User: How can a binder cover exposed aromatic rings while also satisfying the acidic side chains beside them? That is the problem at a mostly helical site on the DnaA N-terminal domain-containing protein from Calidifontibacillus erzurumensis.

The target is: MEKTNAKKAGTCVLYSIQKGAIDSKELQQLWTKVQNHLENQLSKQSYETWVKPTELLEINHFKRETIIAVPNEFAQDWLQSRYTKIFKEALYNVTNCCFRVIFVERKEAES

The starting nanobody is: DVQLVESGGGLVQPGGSLRLSCAASESTLSKYPMAWYRQGPGEQRELVAVIFTSGSTFYADSVKGRFTISRDNAKNMVYLLMSNLRPEDTAVYYCNRGPRAPWGQGTQVTVSS

Predicted structure:
């Protein structure tokens, strides 16, 4: 139940307080838009190394937090130290909301 | 767990080359991405290069085109070939399998005219 034009004109698109209302497909679609934004701003090497392997695990608009899975400690360290700002900016461009970004190392289920 | 020993540092002139080596005490390097970091005087430790288990690599912009990371899994070795060295490359260089893993002593590289 979103008015896309009105929300893009300065209203956070996640303003409805419905925790758990965003299913996994919507979460993936949101994240794809964020990743596409970053792909346009980064070199191919940087995007493929640091952004492409990421996954949005959780978005909490009440706390203004996102939890982003990363594949290893090097990615966690790099993203925390160098890419926090550009991830926040990409999230803002997609959602019109300011979010804190939290990078967590994904535990390899298949490994 | 795994002990990493860096070597190959030294004093070189600007434009010179060095090859750093990273030896592991156990044959576990093939299971992990491996990286070189460096820490200059008064600076924070920074990532220089990574080689992933797939063999793909990443380089910091400051060294791209001049440095090459490689690994020899049979010898349990990781290398950093540094070419066209500059004074700002002066640092202690560390190899590491993850920034939370124990750090070795590092190897000093000094680039001075």
């Amino acid at each position: 139940m979103e008015k896309t034009n009105a929300k893009k004109a300065g209203t956070c698109v996640l303003y409805s307080i419905q925790k758990g209302a965003i299913d996994s497909k919507e979460l993936q679609q949101l994240w794809t838009k964020v990743q596409n934004h970053l792909e346009n701003q980064l070199s191919k090497q940087s995007y493929e190394t640091w952004v492409k392997p990421t996954e949005l695990l959780e978005i909490n608009h009440f706390k203004r937090e996102t939890i982003i899975a990363v594949p290893n400690e090097f990615a966690q360290d790099w993203l925390q130290s160098r890419y926090t700002k550009i991830f926040k900016e990409a999230l803002y461009n997609v959602t019109n909301c300011c979010f804190r970004v939290i990078f967590v190392e994904r535990k390899e289920a298949e490994s | 767990d795994v002990q990493l020993v860096e070597s190959g540092g030294g004093l070189v002139q600007p434009g010179g080359s060095l090859r750093l080596s990273c030896a592991a005490s156990e044959s576990t390097l093939s299971k992990y991405p491996m990286a070189w970091y460096r820490q200059g005087p008064g600076e924070q430790r920074e990532l220089v290069a990574v080689i992933f288990t797939s063999g793909s690599t990443f380089y910091a912009d400051s060294v791209k085109g001049r440095f090459t990371i490689s690994r020899d899994n049979a010898k349990n070795m990781v290398y950093l070939l540094m070419s066209n060295l500059r004074p700002e490359d002066t640092a202690v260089y560390y190899c590491n399998r993850g920034p939370r893993a124990p750090w070795g002593q590092g190897t000093q590289v000094t680039v001075s005219s």

Reply: Rings generally suit nonpolar partners, while carboxylates need water, hydrogen bond donors or positive charge. The starting binder surrounds target F74 with P33, A35, Y37 and P99, covers target W50 and W78 with L47 and F58, and pairs R100 with target E73 and E105. Numbering is sequential along each chain, not an antibody scheme. All structures and binding effects here are computed, not measured.

User: With the starting design as the reference, what is the verdict on G98L?

Reply: Strongly detrimental, by prediction. Binder G98, in CDR3, only grazes target E73 and F74, and the leucine mutant cannot be placed reliably. The loop may lack room for a bulky side chain here.

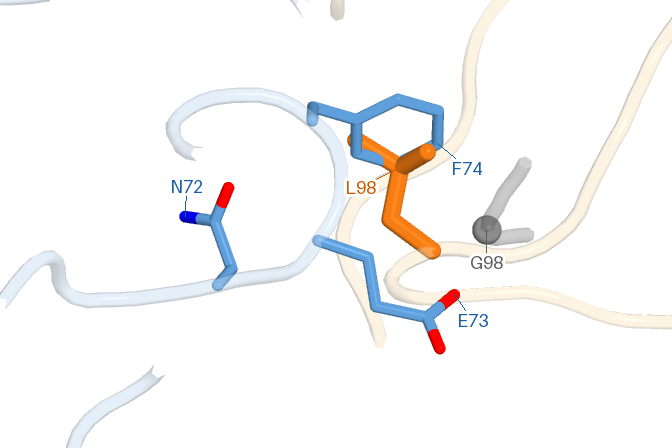
G98L overlaid on the reference pose, with the old side chain gray, the new one orange, and target N72, E73 and F74 blue. Here and below, any dashes link polar atoms that lie close in one sampled model; a bond that most other predictions lack is treated as absent in the text.

User: Does the P99F mutant lose or gain affinity relative to the reference?

Reply: It is predicted to lose a great deal. This CDR3 proline rests against target E73, F74 and D77, whereas phenylalanine yields no dependable binding arrangement. Proline's compact ring may supply a fit that the larger ring cannot.

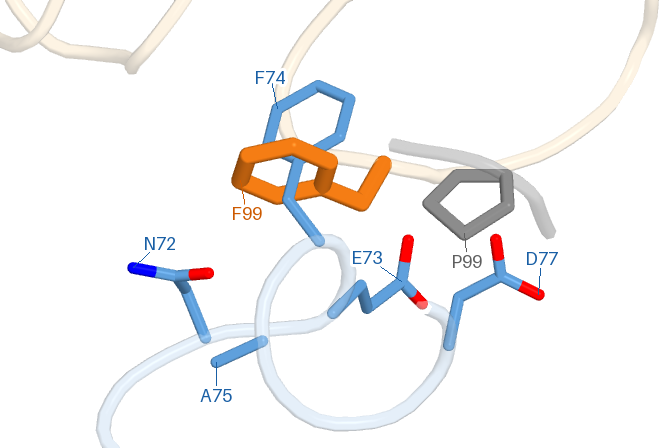
P99F overlaid on the reference pose, near target E73, F74 and D77.

User: Predict the outcome of P99R on complex formation.

Reply: Complex formation is predicted to be disfavored. Arginine could in principle pair with target E73 or D77, both touched by the proline, but no trustworthy pose emerges. Charge apparently does not make up for proline's shape.

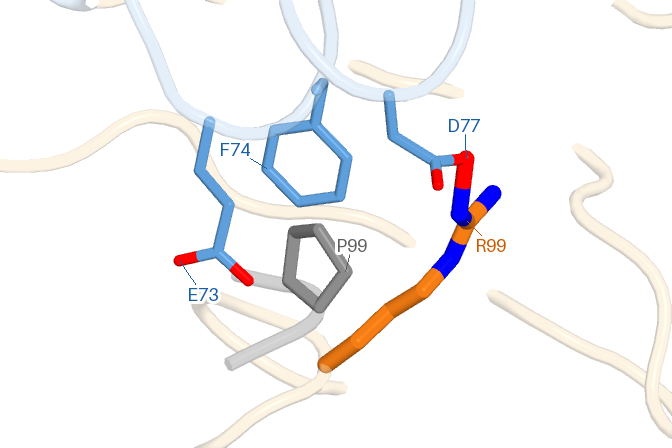
P99R beside target E73, F74 and D77.

User: What does P33Y do to the strength of the complex?

Reply: It greatly weakens the modelled complex. Binder P33, in CDR1, lies against target F74. Tyrosine might seem a natural partner for that ring, but the mutant's placement is uncertain, perhaps because tyrosine is too large.

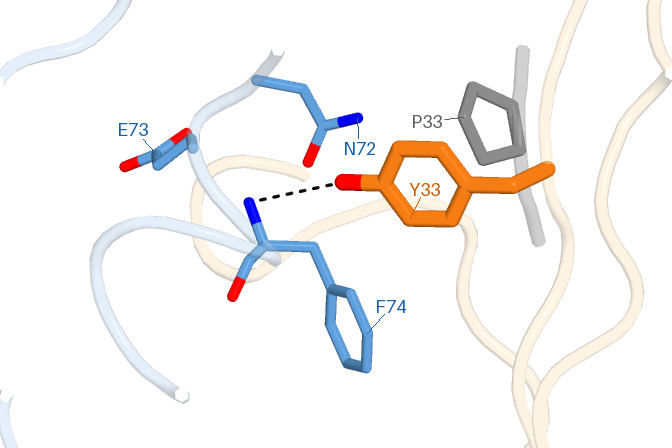
P33Y beside target N72, E73 and F74.

User: In brief, what is the effect of R97D on binding?

Reply: Strongly negative, as computed. Binder R97, in CDR3, only brushes target F74, and the aspartate mutant has no clear pose. So slight a contact explains little, though reversing a charge near an acidic surface could be costly.

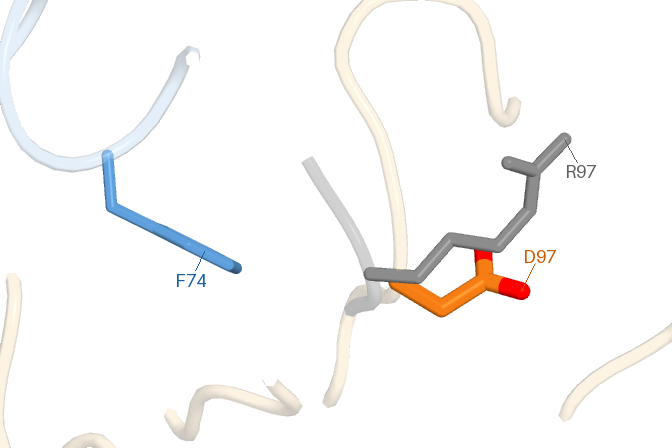
R97D overlaid on the reference pose, with target F74.

User: Does the nanobody bind better with R100Y?

Reply: No, it is predicted to bind far worse. In CDR3, R100 forms salt bridges with target E73 and E105 and a hydrogen bond with Q76. It also lies against E73 and hydrogen bonds to it through the backbone. The tyrosine mutant finds no convincing pose, plausibly because a neutral ring cannot replace those ion pairs.

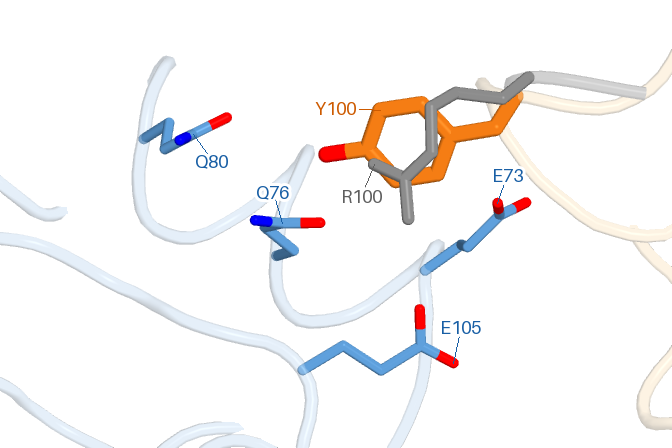
R100Y overlaid on the reference pose, with target E73, Q76, Q80 and E105.

User: Verdict on F58N?

Reply: Detrimental, in the prediction. Binder F58, in CDR2, sits against target Q45, T49, W50 and W78. With asparagine the binding geometry is unresolved. A small amide is probably poor cover for the target's tryptophans.

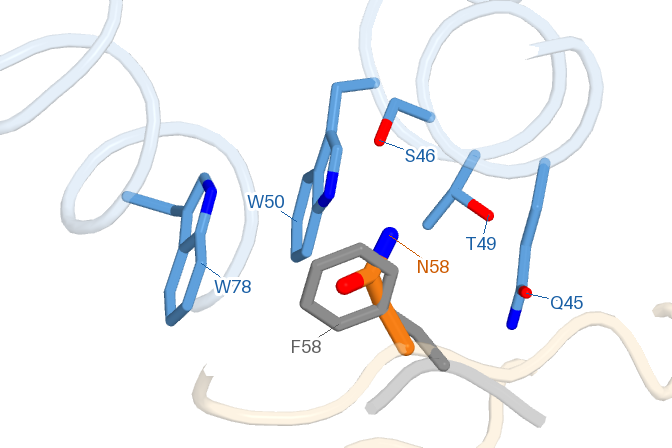
F58N beside target Q45, T49, W50 and W78.

User: Is affinity lost or gained with P99S?

Reply: Predicted affinity is lost. Proline's packing against target E73, F74 and D77 gives way to an uncertain pose. Serine is small, so excess bulk seems unlikely to be the only problem at this position.

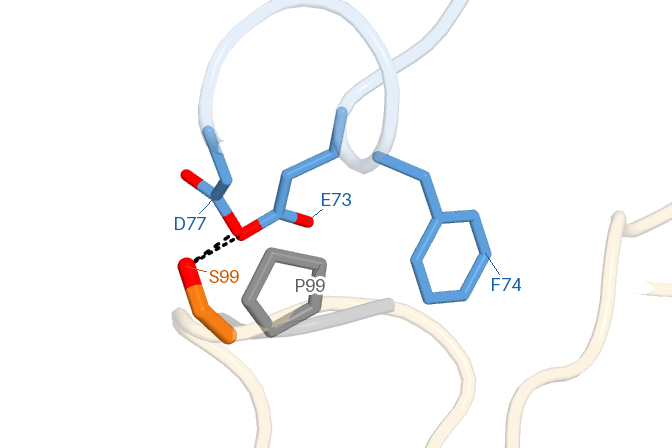
P99S beside target E73, F74 and D77.

User: Predict how F58W, R97K and G98S together affect complex formation.

Reply: It is predicted to be favored, and this mutant becomes the reference. Binder W58 keeps phenylalanine's contacts with target Q45, T49, W50 and W78, using a broader ring. K97 stays positive and, like arginine, only skims target F74. S98 donates or accepts a hydrogen bond with target E73, which glycine hardly reaches, while binder R100 loses its backbone hydrogen bond to that residue. Broader cover and the new bond may both help, but no change can be credited alone.

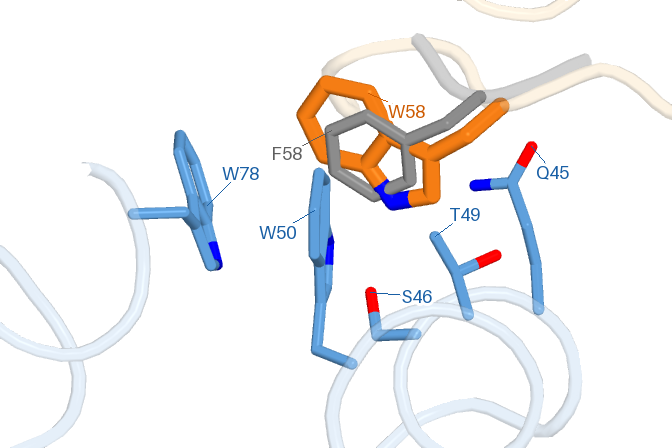
F58W beside target Q45, S46, T49, W50 and W78.

User: What does K97T do to the strength of this complex?

Reply: It sharply lowers the predicted strength. Lysine has only marginal contact with target F74, yet the threonine mutant cannot be positioned with confidence. The positive charge or long side chain may matter in a way the contacts do not show.

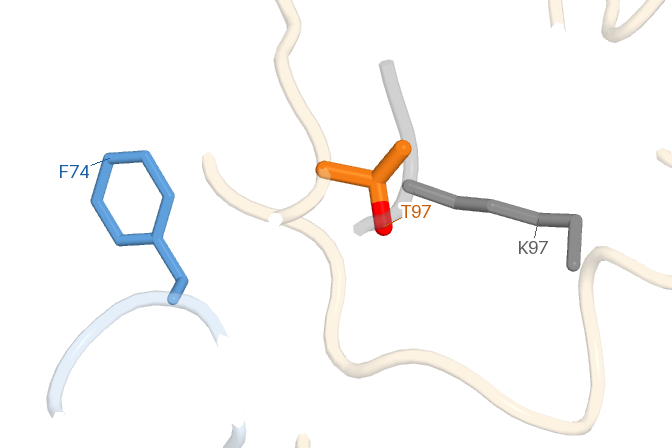
K97T beside target F74.

User: Briefly, what is the effect of P99S in the current reference?

Reply: Very negative, by prediction. Proline still nestles against target E73, F74 and D77, and serine again leaves the pose in doubt. The neighboring changes do not appear to make proline dispensable.

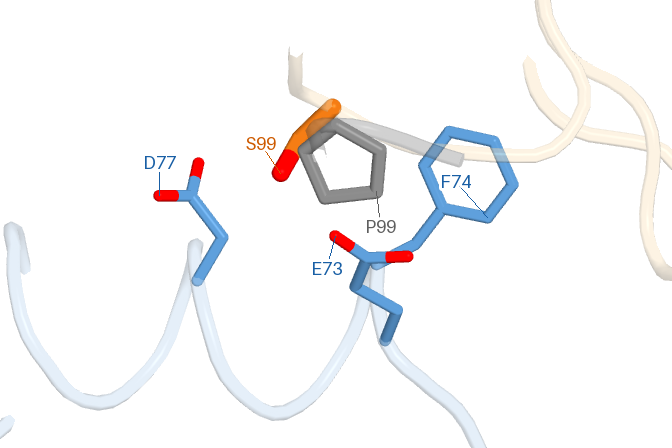
P99S with target E73, F74 and D77.

User: Does the nanobody bind better with K97W?

Reply: No, its computed binding is far worse. Lysine's glancing contact with target F74 is replaced by no reliable arrangement. Aspartate, threonine and tryptophan all lack positive charge, which suggests that charge matters more than bulk here.

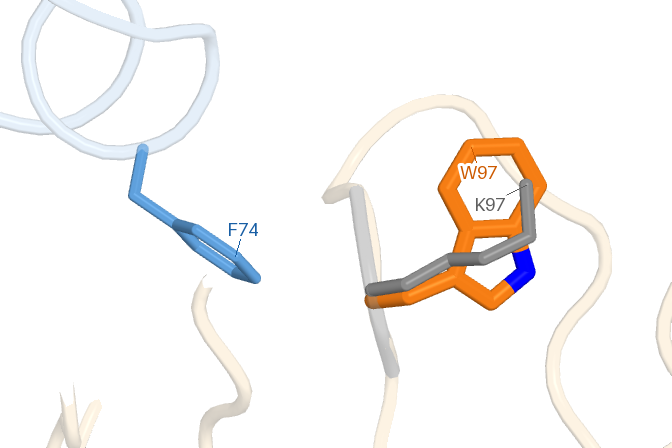
K97W beside target F74.

User: Verdict on N96V?

Reply: Beneficial, as modelled, and it is carried into the reference. At the start of CDR3, asparagine scarcely meets target F74, whereas valine packs against it. A nonpolar branched side chain probably suits that ring better than an amide. Binder framework residue Y37 also gains a hydrogen bond to target D77.

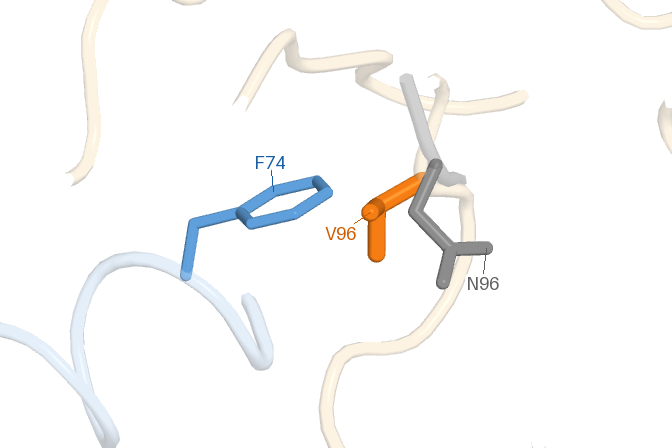
N96V beside target F74.

User: Does the mutant combining F52L, W58F and Y59Q lose or gain affinity?

Reply: It is expected to lose affinity, so the reference stands. All three changes lie in CDR2. L52 gives up phenylalanine's packing against target T49 and only grazes N72. F58 meets the same target residues as tryptophan. Q59 loses tyrosine's backbone hydrogen bond to target Q45, although binder T57 gains one. Reduced aromatic cover may be responsible, but the individual effects cannot be separated.

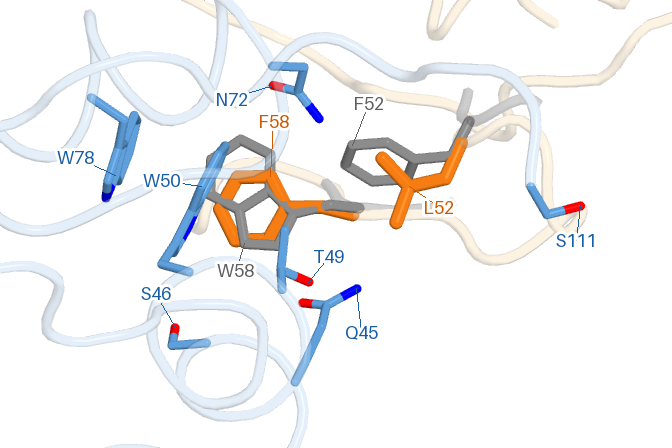
W58F and F52L with target Q45, T49, W50, N72 and W78.

User: Predict the outcome of P99S on complex formation now that V96 is present.

Reply: It is predicted to be strongly disfavored. Serine only brushes target E73, giving up proline's packing against E73, F74 and D77. Binder R100 regains its backbone hydrogen bond to E73, but that is apparently too little compensation.

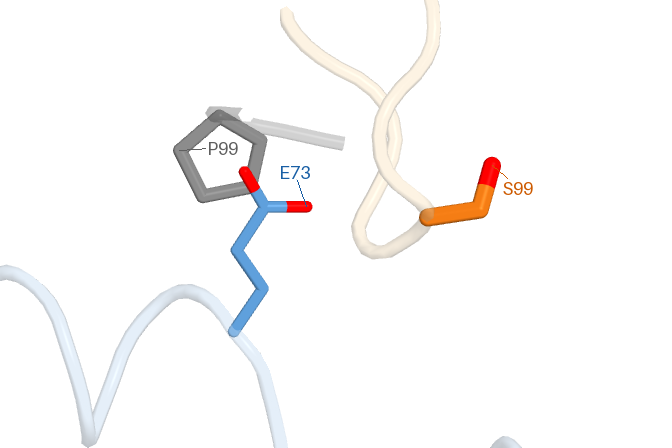
P99S near target E73, with the reference binder overlaid on the mutant's pose.

User: What does P33H do to the strength of the complex?

Reply: It strengthens the predicted complex and joins the reference. Proline by now contacts target N72 as well as F74, and histidine keeps both partners. Elsewhere, binder framework residue R45 gains a salt bridge with target D77, so the benefit may be partly indirect. Histidine's smaller ring may fit where tyrosine's does not, although the two mutants have different backgrounds.

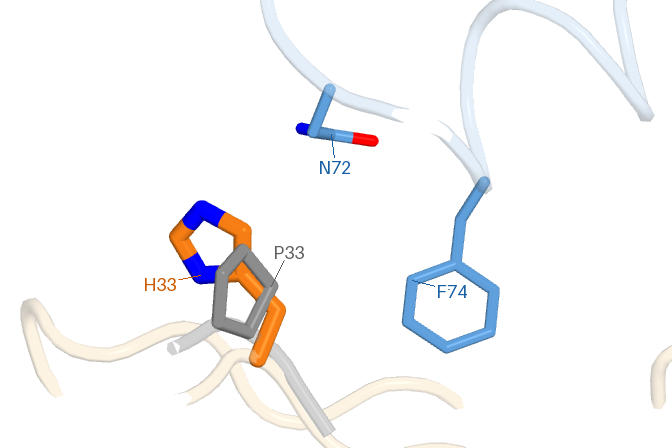
P33H beside target N72 and F74.

User: In a word or two, what is the effect of P99H?

Reply: Strongly negative, in the prediction. Histidine makes a backbone hydrogen bond to target E73 but loses proline's packing against E73, F74 and D77. Binder R45 loses its salt bridge to D77, and binder R100 loses both its packing against E73 and its hydrogen bond to target Q76. The disturbance seems to spread beyond the changed residue.

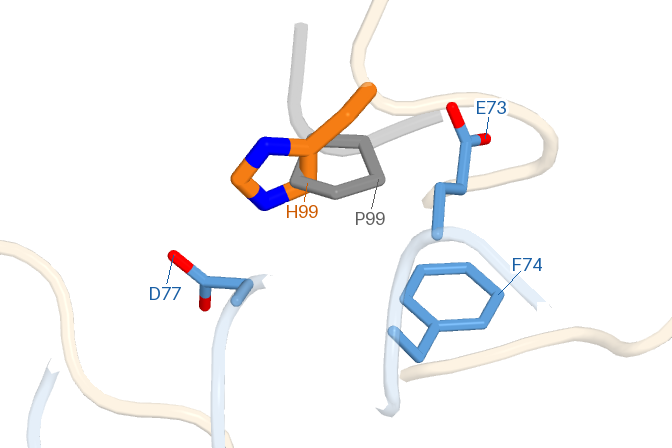
P99H beside target E73, F74 and D77.

User: Which design comes out best overall?

Reply: The one carrying P33H, F58W, N96V, R97K and G98S. It is predicted to bind far better than the start, with moderate confidence in its modelled interface.

Its sequence is: DVQLVESGGGLVQPGGSLRLSCAASESTLSKYHMAWYRQGPGEQRELVAVIFTSGSTWYADSVKGRFTISRDNAKNMVYLLMSNLRPEDTAVYYCVKSPRAPWGQGTQVTVSS

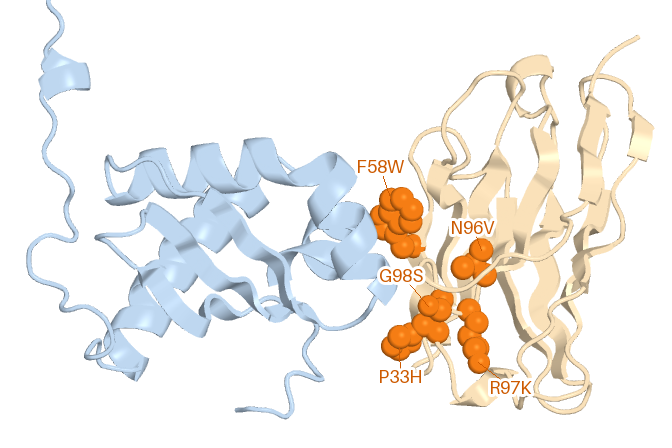
The whole final complex, with the target pale blue, the binder pale orange, and side chains that differ from the start as orange spheres.

User: What does this target want from a binder?

Reply: The predictions favor close cover of target F74, supplied by binder H33, A35, Y37, V96 and P99. Histidine at 33 and a small nonpolar side chain at 96 each help as single changes. Around target T49, W50 and W78, they favor a broad hydrophobic surface made of binder L47, F52 and an aromatic residue at 58, though tryptophan's own advantage is never isolated.

For the acidic residues, they favor positive charges and hydrogen bonding groups: binder R100 against target E73 and E105, S98 against E73, and framework Y37 and R45 against D77. Binder position 97 appears to need lysine or arginine despite little direct contact.

They argue against replacing binder P99, where phenylalanine, arginine, serine and histidine all fare worse. They also disfavor leucine at 98, tyrosine at 33, reducing the aromatic surface of CDR2, and removing the positive charge at 97 or 100.